Residue swaps in a minibinder against a SnoaL-like domain protein

The target was a SnoaL-like domain protein from Bacteroidota.

Target sequence: MLKIQKNNTPKKESITINNQNTMDLTKISNPTVKNAIEALQANDKNAWYAFFTDDVTFTDDGRTMNFKSFFDNAFNHKEKFLTIDQVDNDGKNITGNFYAGQWGTFKVFFNFHQQADGKFNRLDIGQAR

Starting binder: QVVSEEEVEDIFREYRELEEQGEPGWSYPRFEVFVRNYFEERGLQPPSDEEIEELWRLYLESQ

Predicted structure:
């Protein structure tokens, strides 16, 4: 299934995709977020889950979803960022092009909500427009 | 394109069933494909991108 009209947006926004190695994550000023994204990029789901509380809440385009079910599937399909385009909210709001397995590549946001001990108790993701 | 209240109810019911049976994953792309297929199967012009986004918001409100 092709989403050509959405991808028809001229997003030849000129970030060169580096398919081979760990992306440059230096834009991410929050060290815990950066380390979590490193785990995602490495397809290391146990390291990824360790950054979150056991009761983490999770949304996908505004829809509440089961966190572990979503990410077990994402890791099985090797989903990951291809670019980091924008970082906001003290390094907790990440936007970039994302390989989403069978859905292909599209621009997404990951908005992390960090509690006092540094762990994340909420993650909101979705398609960026 | 005008989407009747009856069509909206059909779309939401059928999508909810699909969602219950599908593997977990990105929600909006799945919804978008479903809506486009719904109209194409019936020989109808699919809604615009903006109209599908509005249907998604209504779907979330109906949950």
């Amino acid at each position: 299934m092709l989403k050509i009209q959405k991808n028809n947006t001229p997003k030849k926004e000129s970030i060169t995709i580096n398919n081979q190695n760990t992306m440059d994550l230096t834009k991410i000023s929050n060290p815990t977020v950066k380390n979590a994204i490193e785990a995602l990029q490495a397809n290391d789901k146990n390291a990824w889950y360790a950054f979150f509380t056991d009761d983490v809440t999770f949304t996908d385009d505004g829809r509440t979803m089961n966190f572990k079910s979503f990410f077990d599937n994402a890791f099985n399909h090797k989903e990951k960022f291809l670019t980091i385009d924008q970082v906001d909210n003290d390094g907790k709001n990440i936007t970039g092009n994302f390989y989403a397995g069978q859905w292909g590549t599209f621009k997404v946001f990951f908005n992390f909500h960090q509690q006092a001990d540094g762990k994340f108790n909420r993650l909101d993701i979705g398609q960026a427009r | 394109q005008v989407v009747s209240e009856e069509e909206v109810e059909d779309i939401f019911r059928e999508y909810r069933e699909l969602e219950e049976q599908g593997e977990p994953g990105w929600s909006y792309p799945r919804f978008e494909v479903f809506v486009r297929n719904y109209f194409e199967e019936r020989g109808l012009q699919p809604p615009s991108d903006e109209e599908i986004e509005e249907l998604w918001r209504l779907y979330l409100e109906s949950q």

All structures and binding effects here were computed, and none was measured.

1. The first mutant was P24L, in a binder loop. The proline lay against the target's S69 and made a backbone hydrogen bond to its N73. This swap was predicted to leave binding about where it was. Leucine rested against N73 without the hydrogen bond, while the binder's E23 gained a salt bridge to target R63. The gains and losses may have cancelled, and the starting design remained the incumbent.

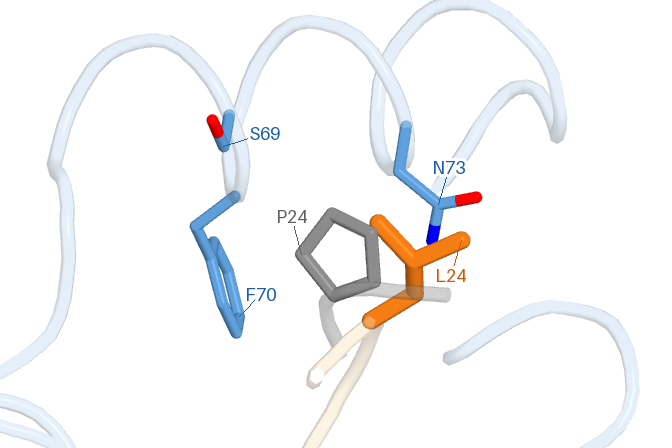
P24L near target S69, F70 and N73, with the old side chain in gray, the new one in orange and target residues in blue. In every panel, a dashed line is a polar contact in that particular model; only those that persist from model to model count as bonds in the text.

2. W56E changed a tryptophan in the binder's third helix that covered target D61 and R63 and hydrogen-bonded to the D61 backbone. Edited this way, the binder was expected to bind far less strongly. The mutant could not be placed reliably on the target, so its contacts are unknown. Losing a broad ring and putting an acid beside D61 could both have hurt. W56 stayed.

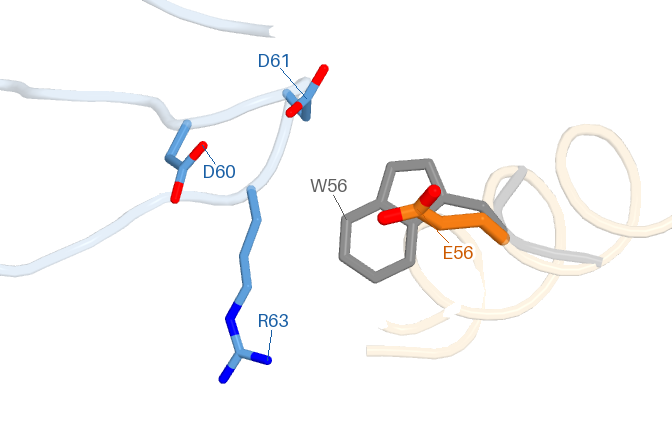
W56E laid onto the earlier design's pose, with target D60, D61 and R63.

3. E32K reversed a charge in the binder's second helix, where the glutamate had no lasting contact with the target. Predicted affinity rose, and this mutant became the incumbent. The lysine made no lasting contact either. Elsewhere, binder Y28 moved from target D61 to Q127, W56 traded its hydrogen bond to the D61 backbone for one to the side chain, and P24 lost its bond to N73. These changes don't clearly explain the gain, though removing an acid from a very acidic binder may have helped.

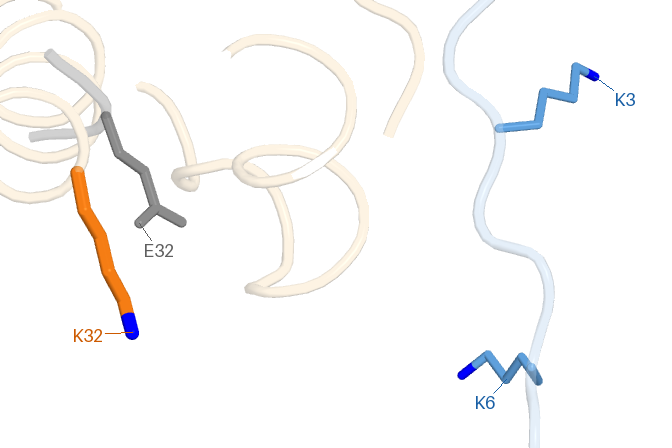
E32K, with target K3 and K6.

4. G25R replaced a binder loop glycine that only grazed target D60, M65, F70 and N73. Introducing it decreased the predicted affinity, so the glycine stayed. The arginine lay along F70 and N73 and formed a salt bridge with target E79, but the binder shifted. Its Y28 returned to D61, W26 gained a backbone bond to D60, and P29 reached Q127, while P24, W26 and P29 lost touch with N73, F110 and W103 respectively. Accommodating the arginine apparently cost more than its contacts repaid.

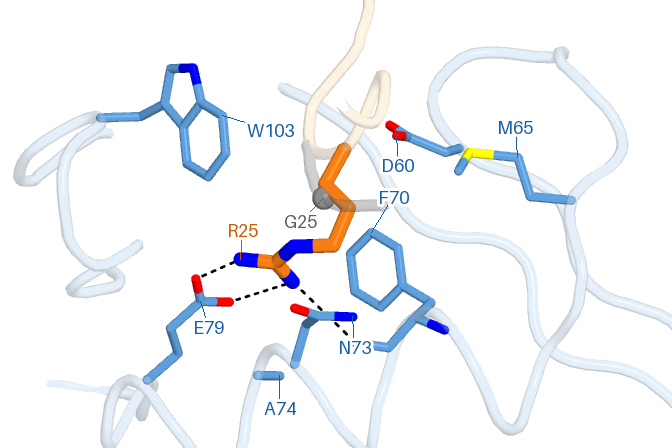
G25R among target D60, M65, F70, N73, A74, E79 and W103.

5. This mutant paired G25R with Y28L. The binder's glycine had skimmed the target around F70, and its tyrosine, in the second helix, had leaned on Q127. Modelled affinity was similar to the incumbent's, and neither swap was kept. The binder shifted again, with R25 bridging to target E79 and also hydrogen-bonding to the F70 backbone. L28 sat against D61 and bonded to it through its own backbone. Since G25R alone had fared worse, the smaller leucine probably suited the shifted arrangement better than tyrosine.

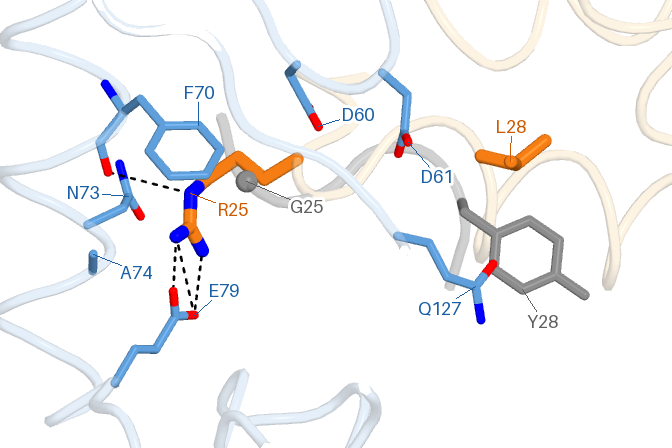
G25R and Y28L, with target D60, D61, F70, N73, A74, E79 and Q127.

6. L60F enlarged a leucine in the binder's third helix that touched target D61 and R63. The computed outcome for engagement was a loss, and leucine was retained. Phenylalanine reached D61 but no longer R63, which suggests that the rigid ring fitted this surface less well than a branched aliphatic chain.

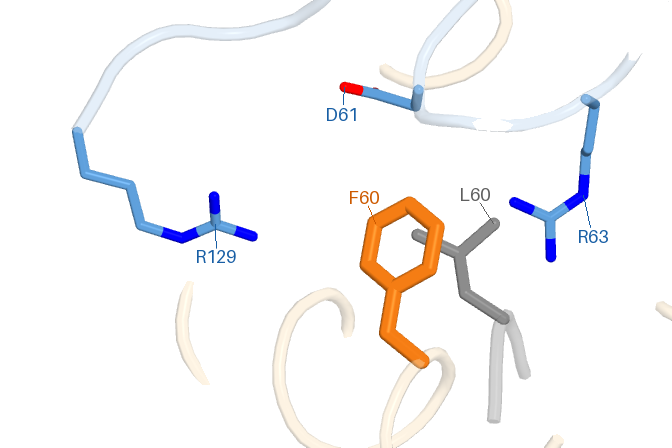
L60F beside target D61, R63 and R129.

7. Consider P24V, G25R and Y28L together. In the incumbent, the proline touched target N73, the glycine brushed the patch around F70, and the tyrosine met Q127. The combination improved predicted binding, and all three swaps were carried forward. In the shifted pose, R25 again bridged to E79 and L28 settled on D61, while V24 only grazed D60 and M65. Binder E23 lay against target M65 and gained a hydrogen bond to S69. Only P24V separated this from mutant 5, so valine helped in this setting, perhaps by letting the loop relax around the arginine.

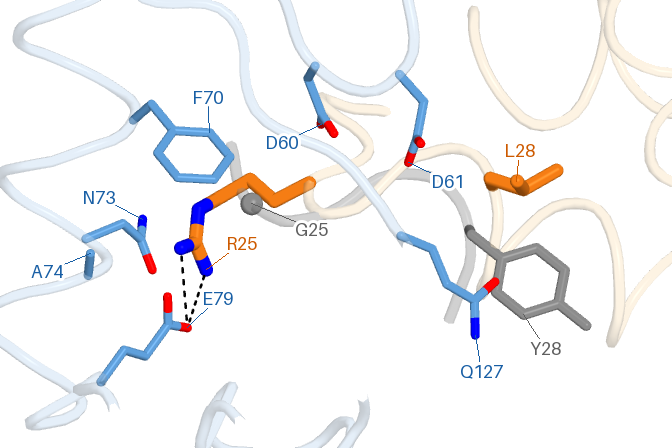
G25R and Y28L in the mutant also carrying P24V, with target D60, D61, F70, N73, A74, E79 and Q127.

8. E19D, L28Q and L60M came together. Binder E19, in the first helix, lay against target R63 and formed a salt bridge with it, L28 rested on D61, and L60 covered G62 and R63. So edited, the binder was predicted to bind much less strongly, and the swaps were dropped. D19 kept the bridge but lost the packing, M60 touched only R63, and Q28 added a hydrogen bond to D61. Binder E23, S27 and W56 lost hydrogen bonds to S69, D60 and the D61 backbone. A looser fit around the target's D60 to R63 stretch seems likely, though no single swap can be blamed.

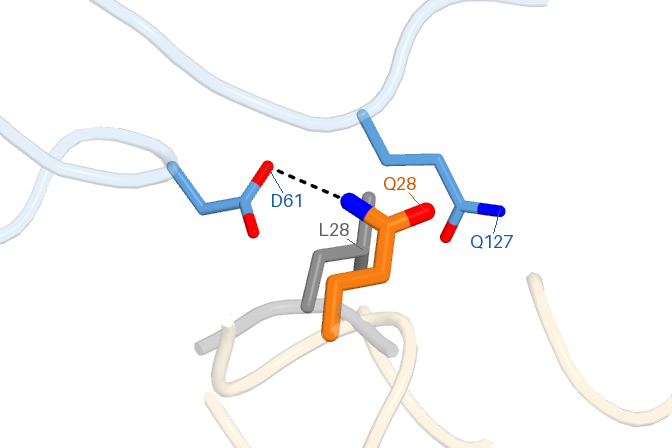
L28Q, with target D61 and Q127.

9. E40R reversed another charge in the binder's second helix, at a residue with no persistent target contact. Computed affinity stayed about level, and the incumbent stood. The arginine found no partner either. Set beside E32K, this suggested that making the binder more positive was not enough in itself, and that location mattered.

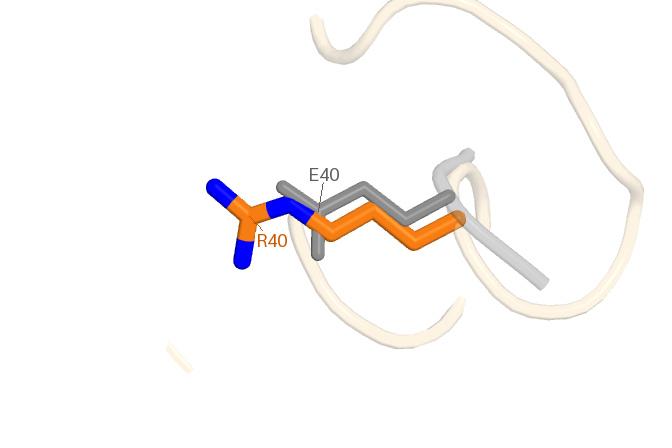
E40R, with no target residue close enough to be drawn.

10. This mutant combined E23L, L28A and Q63W. Binder E23 had touched target M65 and bonded to S69, L28 had rested on D61, and the terminal Q63 had no regular partner. Introducing the three sharply decreased predicted affinity, and none was kept. L23 came away from the target, A28 kept the backbone bond to D61 but sat against Q127, and W63 reached target R63. Binder S27 lost its side-chain bond to D60, K32 lost a bond it had by then formed with Q127, and R57 came near the like-charged target R129. Lost polar contacts and repulsion may both have contributed, but the swaps weren't separated.

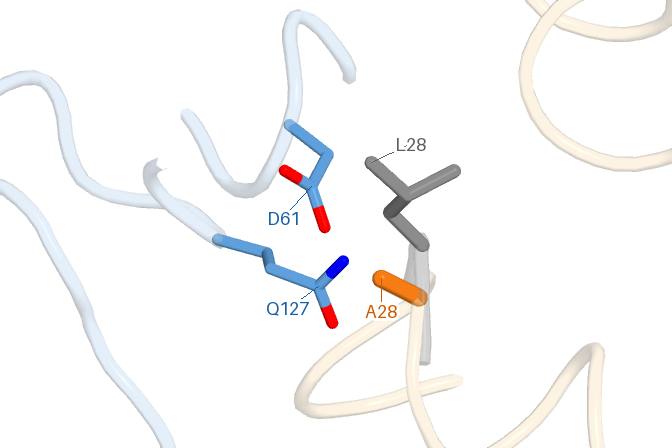
L28A, with target D61 and Q127.

11. S27G and V33E both altered the binder's second helix. The serine had bonded to target D60 through backbone and side chain, and the valine had scarcely reached target W103. Predicted affinity was higher, making this pair part of the incumbent. G27 made backbone hydrogen bonds to both D60 and D61, and E33 lay against W103. Binder P29 also regained W103, and R25 made a backbone bond to it. Glycine may have allowed a closer backbone approach, and glutamate's longer chain may have covered more of the ring, but the credit can't be divided.

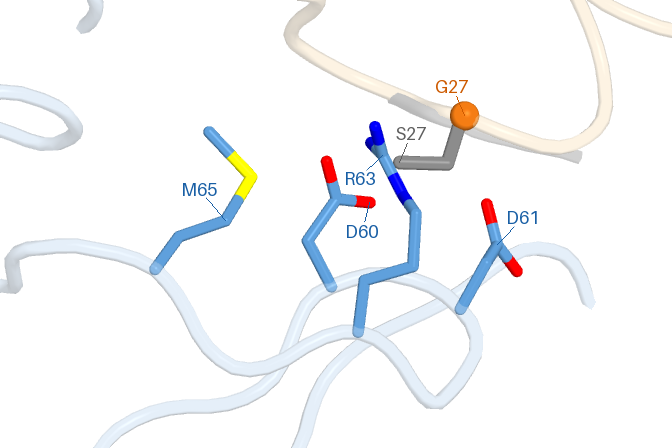
S27G, with target D60, D61, R63 and M65.

12. Next came R30N, E33T and W56L. Binder R30 and E33 both lay against target W103, while W56 covered D61 and R63 and bonded to the D61 backbone. The modelled outcome was a large loss, and the incumbent was unchanged. No dependable bound arrangement emerged. All three replacements were smaller, so they plausibly stripped surface from two patches at once. W56L is a suspect given mutant 2, but it wasn't tested alone.

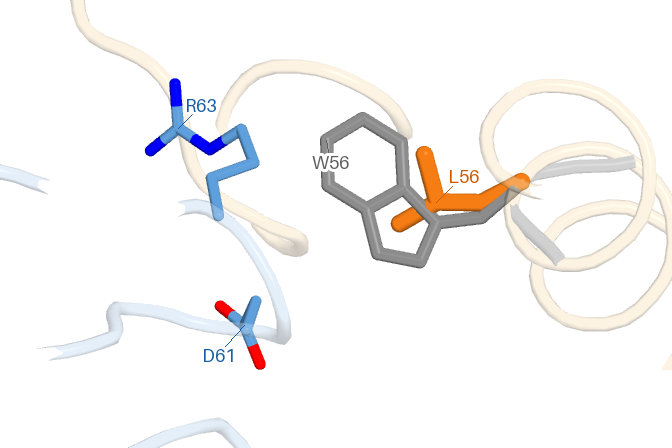
W56L laid onto the earlier design's pose, with target D61 and R63.

13. Consider P29V, early in the binder's second helix, where the proline sat against target W103 and F106. It improved predicted binding and joined the incumbent. Valine touched the same aromatic residues, and binder R25 lost its backbone bond to W103, so the contacts don't account for the gain. Valine may have fitted the rings more snugly or eased a backbone constraint.

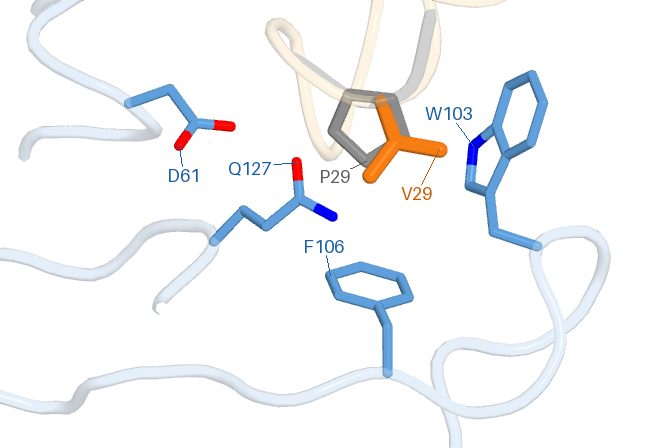
P29V, with target D61, W103, F106 and Q127.

14. L60F was tried on this newer incumbent, in which the binder's leucine covered target G62 and R63. With the swap, the binder was expected to bind far less strongly, so leucine stayed. This time phenylalanine kept both contacts, but binder W56 lost its bond to the D61 backbone and W26 lost touch with W103. Taken with mutant 6, this suggests that the ring was hard to accommodate without disturbing some part of the interface.

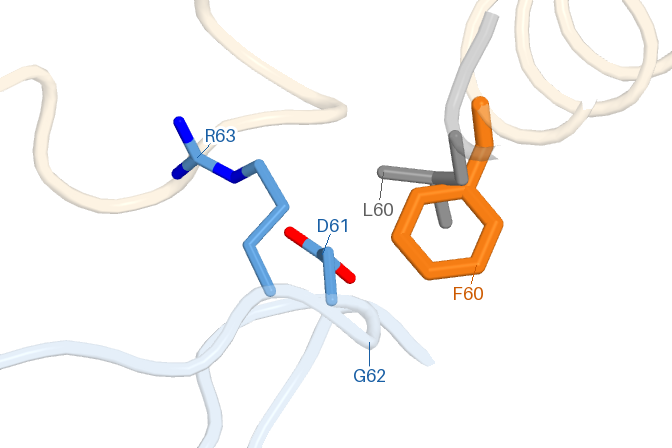
L60F beside target D61, G62 and R63.

15. R25E reversed the charge of the binder loop arginine that lay along target F70 and N73, bonded to the F70 backbone and paired with E79. Predicted affinity fell steeply, and the swap was discarded. Glutamate still touched F70 and N73 but made neither polar link, and binder E23 lost M65 and S69. An acid near E79 probably turned attraction into repulsion and unsettled the loop.

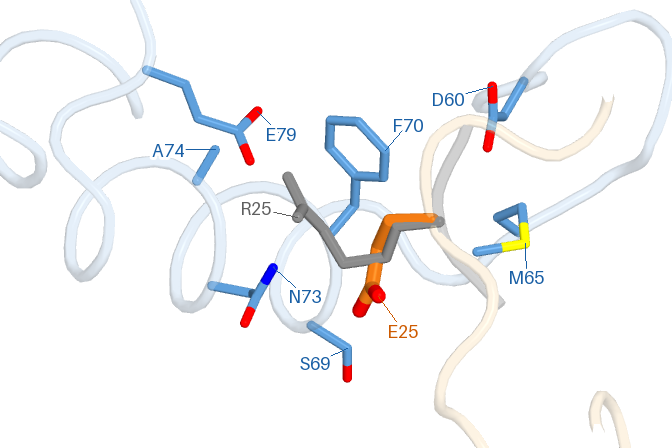
R25E among target D60, M65, S69, F70, N73, A74 and E79.

16. R25Q was combined with K32E. The binder's arginine engaged target F70, N73 and E79, and its lysine hydrogen-bonded to Q127. Introducing the pair greatly decreased computed affinity, and neither was kept. Q25 touched only F70, whereas E32 kept the Q127 bond and added a salt bridge to target R129. Binder W26 lost W103, and W56 lost R63. Mutants 3 and 15 make either swap a plausible cause, and the new salt bridge evidently did not compensate.

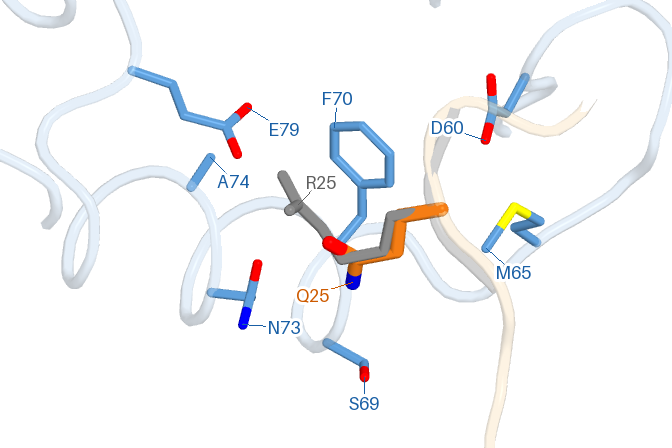
R25Q among target D60, M65, S69, F70, N73, A74 and E79.

The best design overall was mutant 13, carrying P24V, G25R, S27G, Y28L, P29V, E32K and V33E. It was predicted to bind far better than the start, with a confidently modelled interface.

Final binder: QVVSEEEVEDIFREYRELEEQGEVRWGLVRFKEFVRNYFEERGLQPPSDEEIEELWRLYLESQ

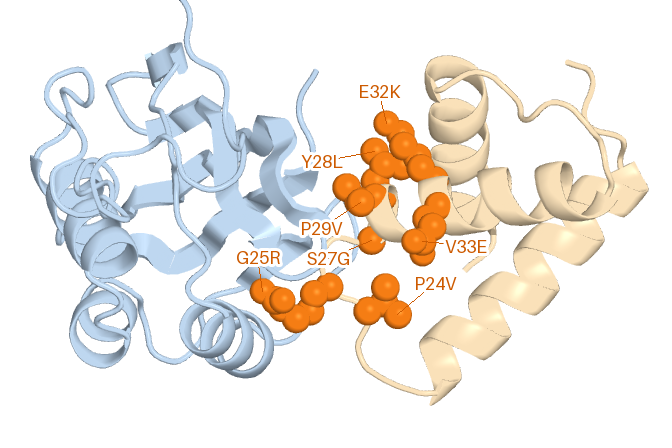
The whole final complex, with the target in pale blue, the binder in pale orange and side chains that differ from the start as orange spheres.

The predictions favored a binder built around W26, which nestled among target F70, F98, A100, W103, F106, V108, I125 and G126 and hydrogen-bonded to E79. It was never swapped, so its importance is inferred from those contacts. Beside it, they favored a long, positive R25 reaching target E79, but only with supporting changes at binder positions 24 and 28, here valine and leucine. G27 and L28 offered backbone hydrogen bonds to the target's D60 and D61 region, and V29, R30 and E33 covered W103, although G27 and E33 were only introduced together. Lysine was preferred over glutamate at position 32.

Around target D61 to R63, the predictions favored keeping the binder's broad W56 and aliphatic L60, with E19 supplying an acid for R63. At the edges, binder E23 bonded to target S69 and E53 paired with R129. The swaps to avoid were an acid at binder position 25 or 56 and phenylalanine at 60. Shrinking several interface side chains at once also fared badly, and a new salt bridge did not ensure better predicted binding when neighboring contacts were lost.